The target is the bacterial ribonuclease VapC.

Target sequence: MIAVDTNVLVRYLTNDDVEQARKAMTVLAGPDVILLPHTVLLELEWVLRAAYDLPPETIHRSLLQVLGLANVQIEKADDVAKALSWYESGMDFADALHLALATGVDRLLTFDQRFVKAAKAQGLPVQHIPIPSD

Starting binder sequence: MLTKEEYIKKIRANFGDSNLASYFIVKIQSAPDDELAETYKELMDLGHDIPKENGLEHLFTEALLQKALASVPN

The predicted pose of the binder on its target:
């Protein structure tokens, strides 16, 4: 079992450096199981959005491409899948992943009204501070 | 009309316990009952296409081109 950093995935996905992309594809298609931490998924989305200025639809497909790699293992894949579905619907990816991984909570509290609005559209328990009365 | 459970069984049969299967199951569980057949077809097309794509060079190049064309009047 090995790990790869975010840049290996970026070279695979973008092919903006042909030599490094070929090497990345060789590793990703290789015999080793690849552990992909949630932090690498977060960084990947951010790099594609901020450094490559890609639209959310393209980034979402790129994240699914990474999930589709045969040797990639992701902890709590069912929760990551929820986050990807909420991201597809317009939620910020970090917000989606934080909410999906917050298993067993009654609600998530935030100061971010955009997060509250996006979560409400999905019927999800995100509330602004201060907490409203019943 | 198949139920969500029947579609989930089909997803497991085609994709096992893969990361993509987890995503497809979430999509089926969140879809309206009257849209399940269409949703399933779209997910299976996606799952069939993803392994054939060797990198996303064509998707990124196309997306960057579409963005550039949208910012420049013809």
């Amino acid at each position: 079992m090995i790990a790869v950093d975010t840049n290996v995935l970026v070279r695979y996905l973008t092919n903006d450096d042909v030599e490094q992309a070929r090497k990345a594809m060789t590793v990703l298609a290789g015999p080793d199981v690849i552990l992909l931490p949630h932090t690498v998924l977060l960084e990947l989305e951010w790099v594609l959005r901020a450094a490559y200025d890609l639209p959310p639809e393209t980034i979402h497909r790129s994240l699914l491409q990474v999930l589709g790699l045969a040797n990639v293992q992701i902890e709590k894949a069912d929760d990551v899948a929820k986050a990807l579905s909420w991201y597809e619907s317009g939620m910020d990816f970090a917000d989606a992943l934080h909410l999906a991984l917050a298993t067993g909570v009654d609600r998530l509290l935030t100061f971010d009204q955009r997060f509250v609005k996006a979560a409400k559209a999905q019927g999800l328990p995100v509330q602004h501070i201060p907490i409203p009365s019943d | 009309m198949l139920t969500k459970e029947e579609y989930i069984k089909k997803i497991r049969a085609n994709f096992g316990d893969s990361n993509l299967a987890s995503y497809f199951i979430v999509k089926i569980q969140s879809a309206p009952d009257d849209e399940l057949a269409e949703t399933y077809k779209e997910l299976m097309d996606l799952g069939h296409d993803i392994p054939k794509e060797n990198g996303l060079e064509h998707l990124f190049t196309e997306a960057l081109l579409q963005k550039a064309l949208a910012s420049v009047p013809n």

All structures and binding outcomes here are computed predictions, not laboratory measurements.

Q: What does valine in place of Leu20, in the binder's second helix, do?

A: It is expected to hurt badly, so the starting design remains the current lead. Leucine rests against target Leu67 and Gly68, whereas the shorter valine only grazes Gly68. The binder also moves, and its Asn19 and Ile50 lose contact with target Ile74 and Leu64, respectively. Leucine's reach may help seat the helix.

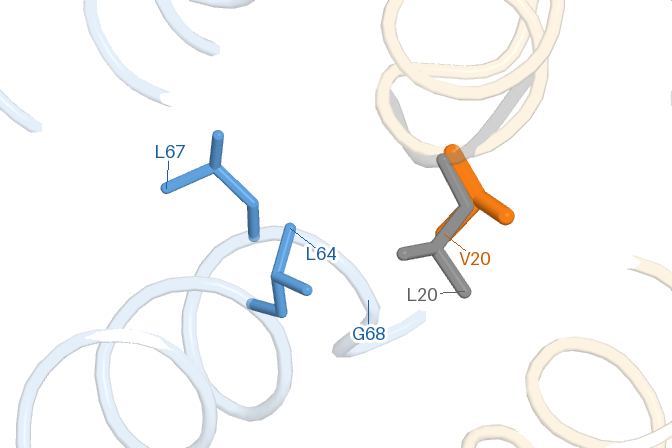
Valine (orange) in place of binder Leu20 (gray), with target Leu64, Leu67 and Gly68 in blue. These views use one predicted model apiece and draw its polar contacts as dashes; only those that persist from model to model count as bonds in the text.

Q: How does leucine in place of Ala63, in the binder's fourth helix, fare?

A: Little difference is expected, and alanine stays. The larger side chain turns a faint touch on target Thr58 into a fuller contact, but binder Leu20 loses its contact with target Leu67, which may offset the gain.

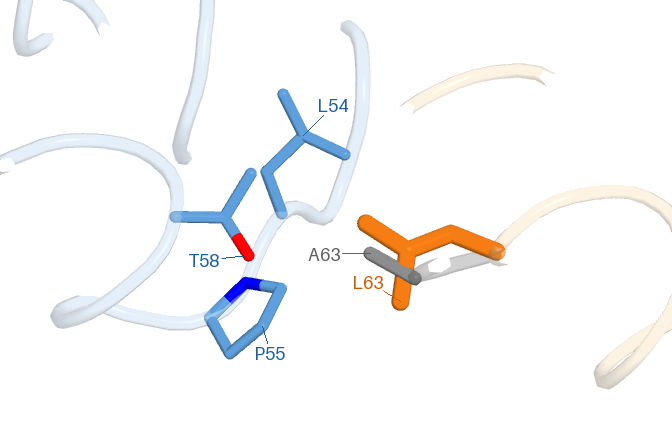
Leucine in place of binder Ala63, with target Leu54, Pro55 and Thr58.

Q: What about arginine in place of the binder's Leu20?

A: This change is expected to hurt greatly and is dropped. The binder can no longer be placed on the target with confidence. A long, charged side chain probably suits the nonpolar spot at target Leu67 and Gly68 poorly.

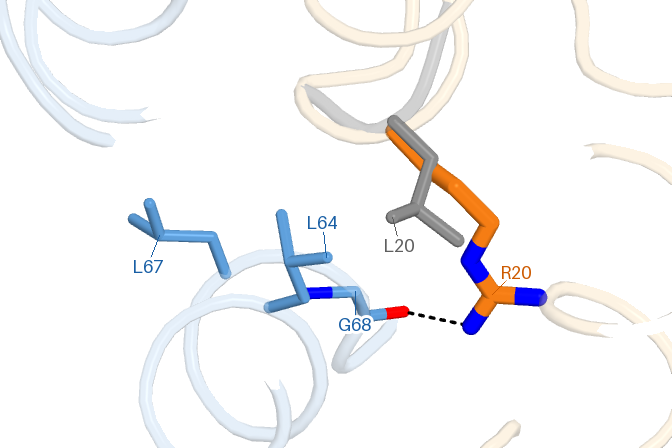
Arginine in place of binder Leu20, with target Leu64, Leu67 and Gly68.

Q: What happens with leucine in place of Pro51, in the binder's third helix?

A: It is expected to help, and this design becomes the current lead. Proline makes no lasting target contact, and leucine merely brushes target Gly68. The binder settles differently, however: its Ile50 meets target Arg61, and its Asn54 gains hydrogen bonds to target Tyr12 and the Gln65 backbone, while binder Glu53 and Leu56 give up some contacts. Proline lacks the backbone hydrogen that helices use for bonding, so replacing it may let this stretch take a better shape.

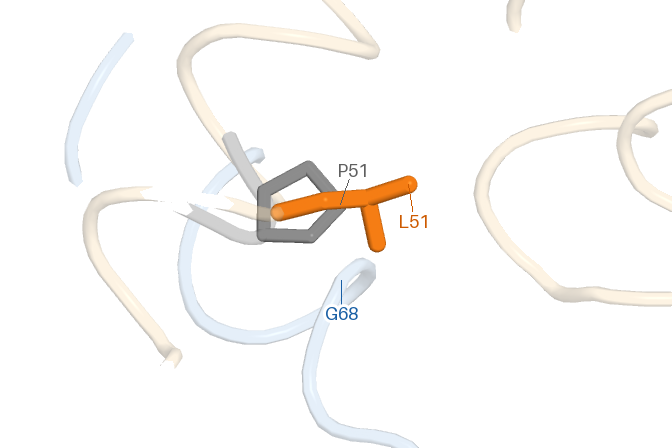
Leucine in place of binder Pro51, with target Gly68.

Q: Does aspartate in place of Glu53, in the same binder helix, matter?

A: The expected effect is neutral, so glutamate stays. Either acid forms a salt bridge with target Arg61, although with the shorter one binder Leu46 no longer lies against that arginine.

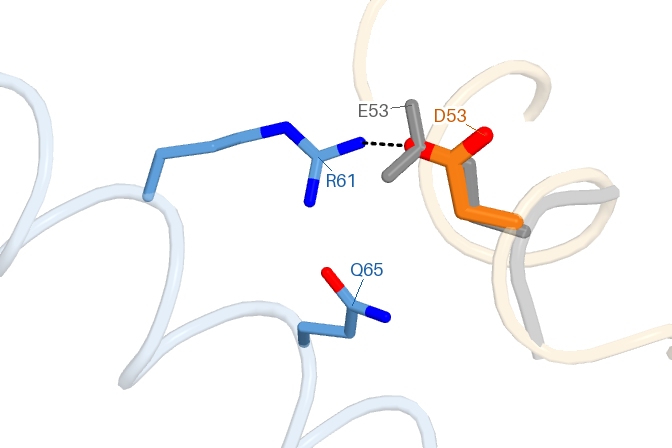
Aspartate in place of binder Glu53, with target Arg61 and Gln65.

Q: What comes of phenylalanine in place of Tyr7, in the binder's first helix?

A: This step is expected to help, and Phe7 joins Leu51 in the current lead. Neither ring has a steady contact with the target, but binder Leu56 now rests on target Leu69. Removing the hydroxyl may adjust the binder's own packing and so act indirectly.

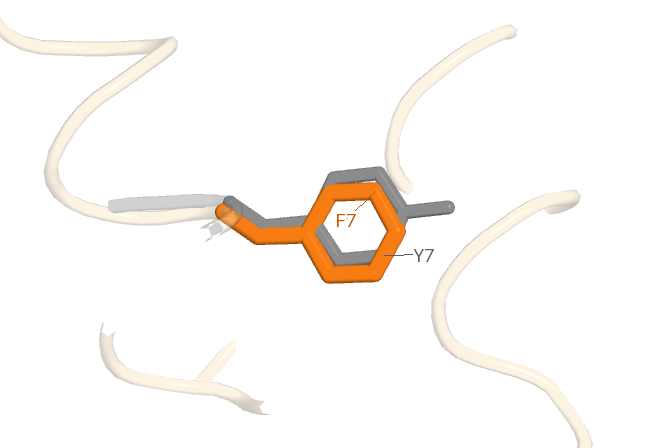
Phenylalanine in place of binder Tyr7, with no target residue near enough to draw.

Q: How about methionine in place of Asn19, in the binder's second helix?

A: Methionine is expected to hurt severely and is not kept. It retains asparagine's contacts with target Leu67 and Ile74 and adds Ala77, but cannot make the hydrogen bond to the target's Val72 backbone. Binder Leu20, Ser22 and Tyr23 all lose some packing too, suggesting that this bond aligns the helix.

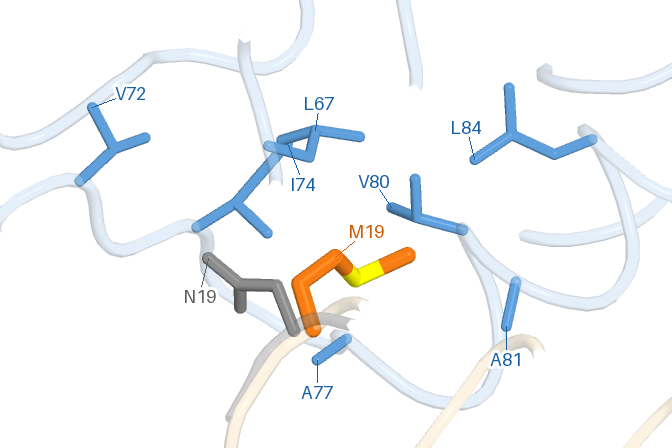
Methionine in place of binder Asn19, with target residues including Leu67, Val72, Ile74 and Ala77.

Q: What does histidine in place of Leu46, in the binder's third helix, do?

A: It is expected neither to help nor to hurt, and leucine stays. Target Arg61 loses its packing with binder Leu46 and Ile50, and histidine only skims target Leu64. That packing on the arginine seems dispensable.

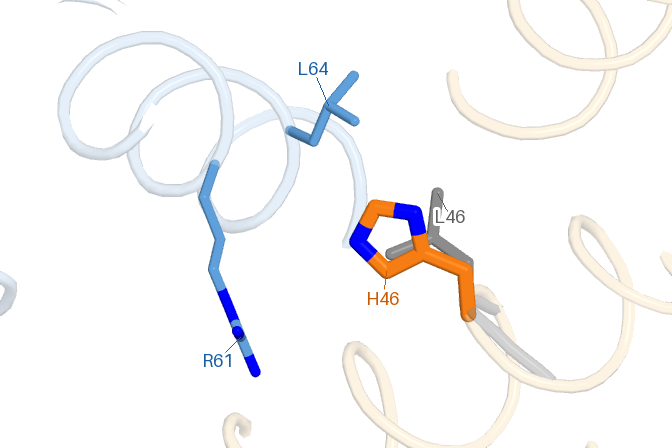
Histidine in place of binder Leu46, with target Arg61 and Leu64.

Q: What is the effect of leucine in place of Tyr23, in the binder's second helix?

A: The change is expected to hurt a great deal, so tyrosine remains. Tyrosine lies against target Leu64, Ala81, Leu84 and Ser85 while hydrogen bonding to His60 and Glu88. Leucine keeps much of the nonpolar contact and reaches target Leu67, but loses the hydrogen bonds and Ser85. Binder Asn19 and Leu20 also lose packing. Which loss matters is unclear.

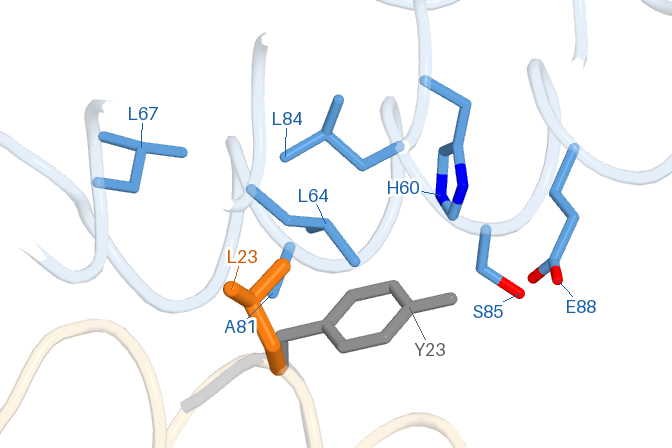
Leucine in place of binder Tyr23, with target residues including His60, Leu64, Leu84 and Glu88.

Q: And isoleucine in place of the binder's Tyr23?

A: Here no real difference is expected, and the current lead stands. Isoleucine gains and loses the same contacts as leucine, so the missing hydrogen bonds cannot alone account for the previous step. Side-chain shape may matter, but the contacts do not explain the gap.

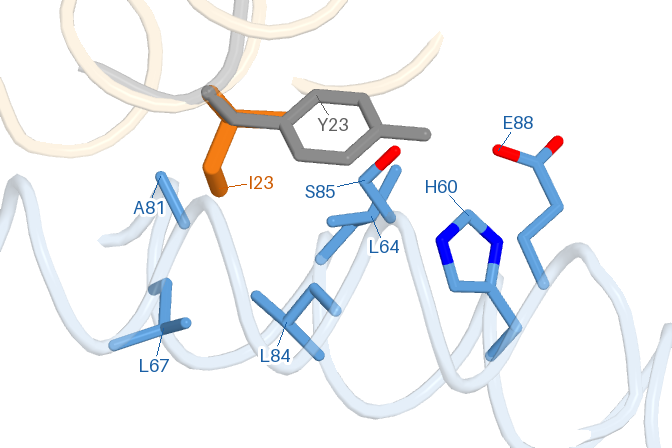
Isoleucine in place of binder Tyr23, with target residues including His60, Leu64, Leu84 and Glu88.

Q: How does the binder fare with tyrosine in place of Leu20?

A: Tyrosine is expected to hurt sharply and is set aside. It keeps the contacts with target Leu67 and Gly68, and both touches target Leu64 and hydrogen bonds to its backbone. Yet binder Asn19 loses target Ile74, and binder Asn54 loses a hydrogen bond to the target's Gly68 backbone. The bulky ring may gain its contacts at the expense of others.

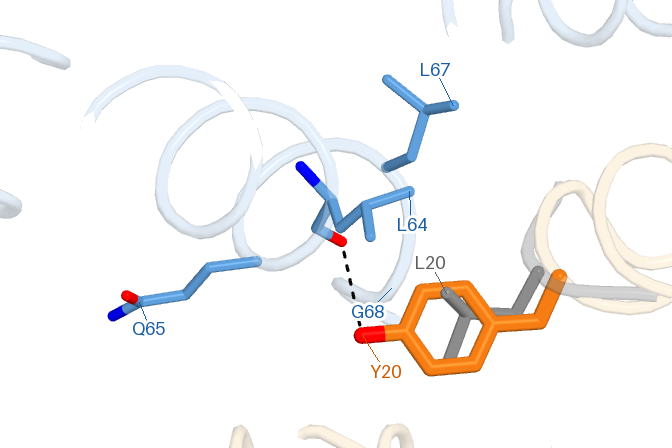
Tyrosine in place of binder Leu20, with target Leu64, Gln65, Leu67 and Gly68.

Q: What follows from leucine in place of Ile50, in the binder's third helix?

A: It is expected to hurt, so isoleucine stays. Both residues lie against target Arg61 and Leu64, and leucine adds Gln65. The contacts offer no clear reason for the result.

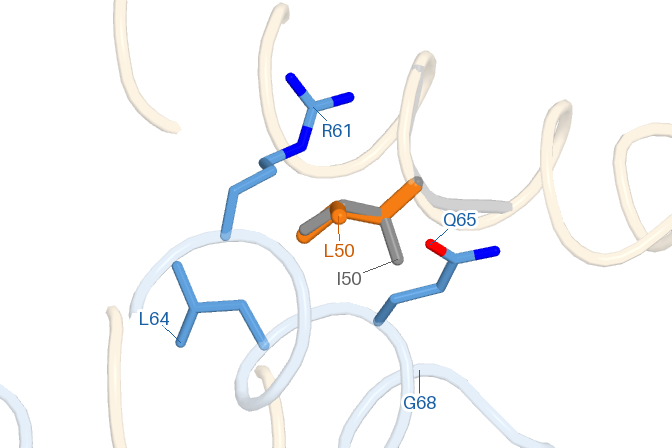
Leucine in place of binder Ile50, with target Arg61, Leu64, Gln65 and Gly68.

Q: What about aspartate in place of the binder's own Leu64, in its fourth helix?

A: This change is expected to help, and Asp64 is carried into the current lead with Phe7 and Leu51. Neither residue keeps in touch with the target, so contacts do not explain the gain. A charged side chain may simply suit this part of the binder better than a greasy one.

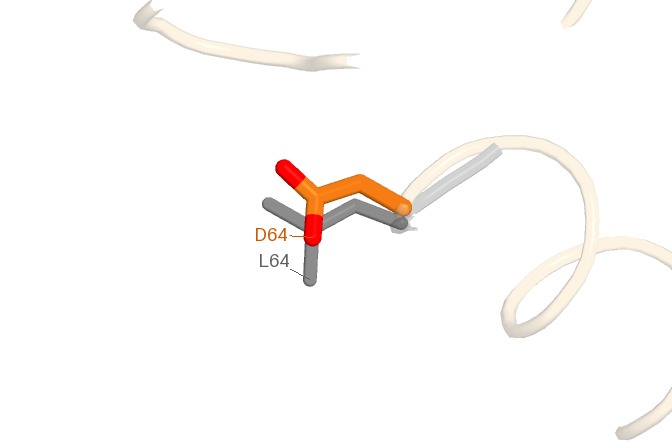
Aspartate in place of binder Leu64, with no target residue close enough to show.

Q: What happens with glycine in place of the binder's Glu53?

A: Predicted binding hardly changes, and glutamate is retained. Glycine gives up the salt bridge with target Arg61 and only grazes target Tyr12 and Gln65. Binder Asp49 takes over the bridge and binder Ile50 engages target Gln65, which probably compensates.

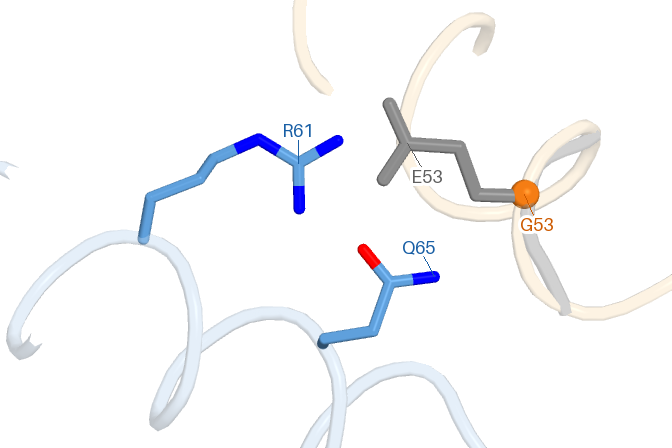
Glycine in place of binder Glu53, with target Arg61 and Gln65.

Q: Does tyrosine in place of Val26, in the binder's second helix, make a difference?

A: Next to none is expected, so valine stays. Tyrosine preserves the contacts with target Ala81 and Lys82, reaches Ser85 and hydrogen bonds to Trp86. There appears to be room for a ring, but little reward.

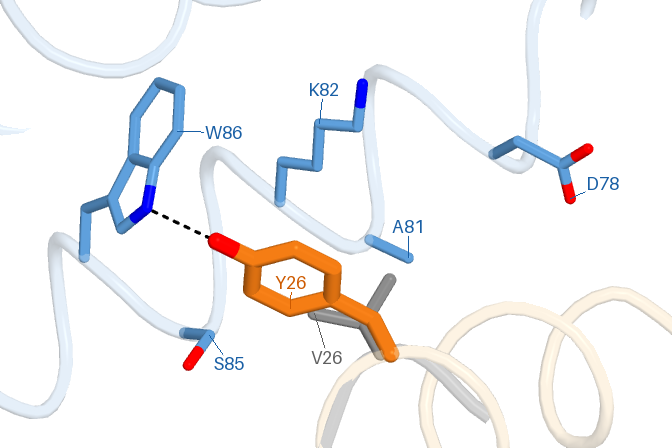
Tyrosine in place of binder Val26, with target Asp78, Ala81, Lys82, Ser85 and Trp86.

Q: How about glutamate in place of Asp49, in the binder's third helix?

A: This step is expected to be neutral and is not kept. Aspartate hardly reaches target Arg61, while the longer glutamate forms a salt bridge with it. Binder Glu53 already pairs with that arginine, so another acid may be redundant.

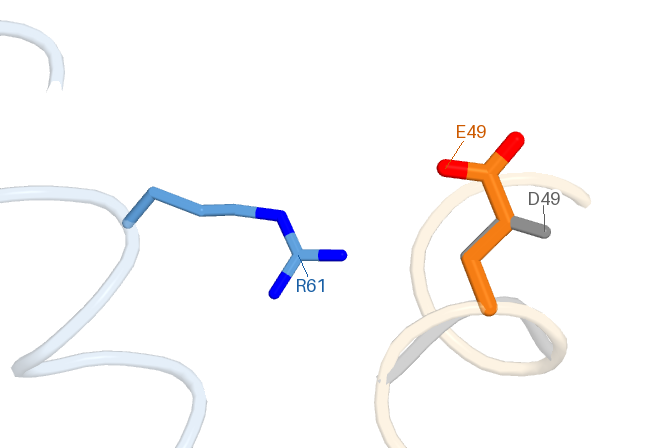
Glutamate in place of binder Asp49, with target Arg61.

Q: What does phenylalanine in place of the binder's Val26 do?

A: Neither help nor harm is expected, and the current lead is unchanged. The ring adds target Ser85 to valine's contacts with Ala81 and Lys82. As with tyrosine, covering more surface here seems to add little.

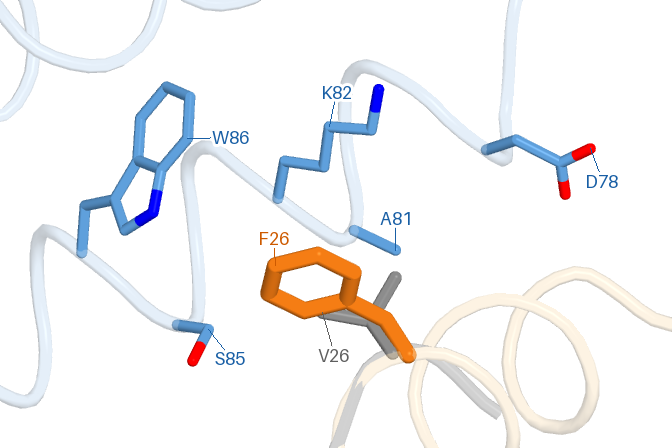
Phenylalanine in place of binder Val26, with target Asp78, Ala81, Lys82, Ser85 and Trp86.

Q: What comes of aspartate in place of Asn54, in the binder's third helix?

A: It is expected to hurt heavily, and asparagine stays. Asparagine hydrogen bonds to target Tyr12 and Gln65 and to the backbone of Gln65 and Gly68, while resting on Leu69. Aspartate only brushes target Tyr12 and Met25, the binder moves, and its Leu56 leaves target Leu69 and Ala70. The likely reason is that an amide can donate hydrogen bonds to backbone carbonyls, while a carboxylate of similar size cannot.

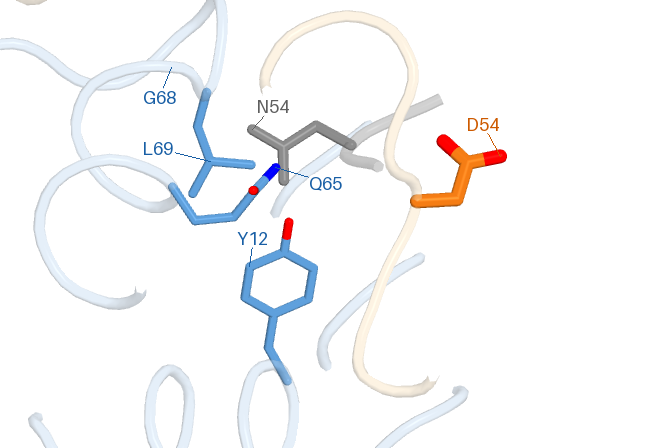
Aspartate in place of binder Asn54, with target Tyr12, Gln65, Gly68 and Leu69.

Q: How does asparagine in place of Leu56, in a binder loop, fare?

A: Binding is expected to stay much the same, so leucine remains. Leucine lies against target Leu69 and Ala70, whereas asparagine just skims Ala70. This nonpolar contact appears to contribute little.

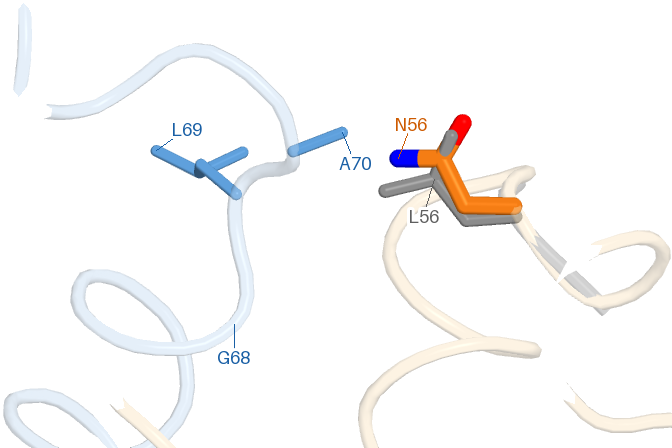
Asparagine in place of binder Leu56, with target Gly68, Leu69 and Ala70.

The best design overall has phenylalanine in place of Tyr7, leucine in place of Pro51 and aspartate in place of Leu64. Together these binder changes are expected to help greatly relative to the start, and the interface is predicted with confidence.

Final binder sequence: MLTKEEFIKKIRANFGDSNLASYFIVKIQSAPDDELAETYKELMDLGHDILKENGLEHLFTEADLQKALASVPN

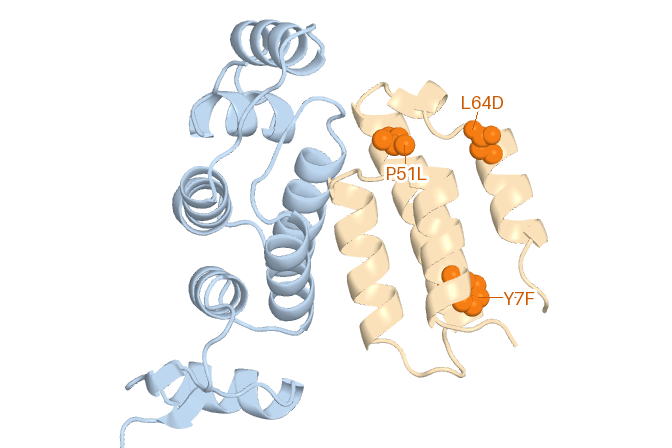
The whole final complex, with the target pale blue, the binder pale orange and the side chains that differ from the start as orange spheres.

The predictions favor a binder that holds VapC through its second and third helices. On the second, they favor Asn19 for its hydrogen bond to the target's Val72 backbone, and a medium-sized nonpolar leucine at position 20, against target Leu67 and Gly68. Binder position 23 takes tyrosine or isoleucine over target Leu64, Ala81 and Leu84. Binder Ser22 and Lys27 pair with target Asp78 and Glu88, respectively, though no step tests them.

On the binder's third helix, the predictions favor isoleucine at 50, leucine over proline at 51, the amide of Asn54, and probably an acid within reach of target Arg61. Away from the interface, they prefer binder Phe7 and Asp64. Binder positions 26, 46, 49, 53, 56 and 63 tolerate the changes tried without gaining from them. The binder changes to avoid, all expected to hurt, are methionine at 19; valine, arginine or tyrosine at 20; leucine at 23 or 50; and aspartate at 54.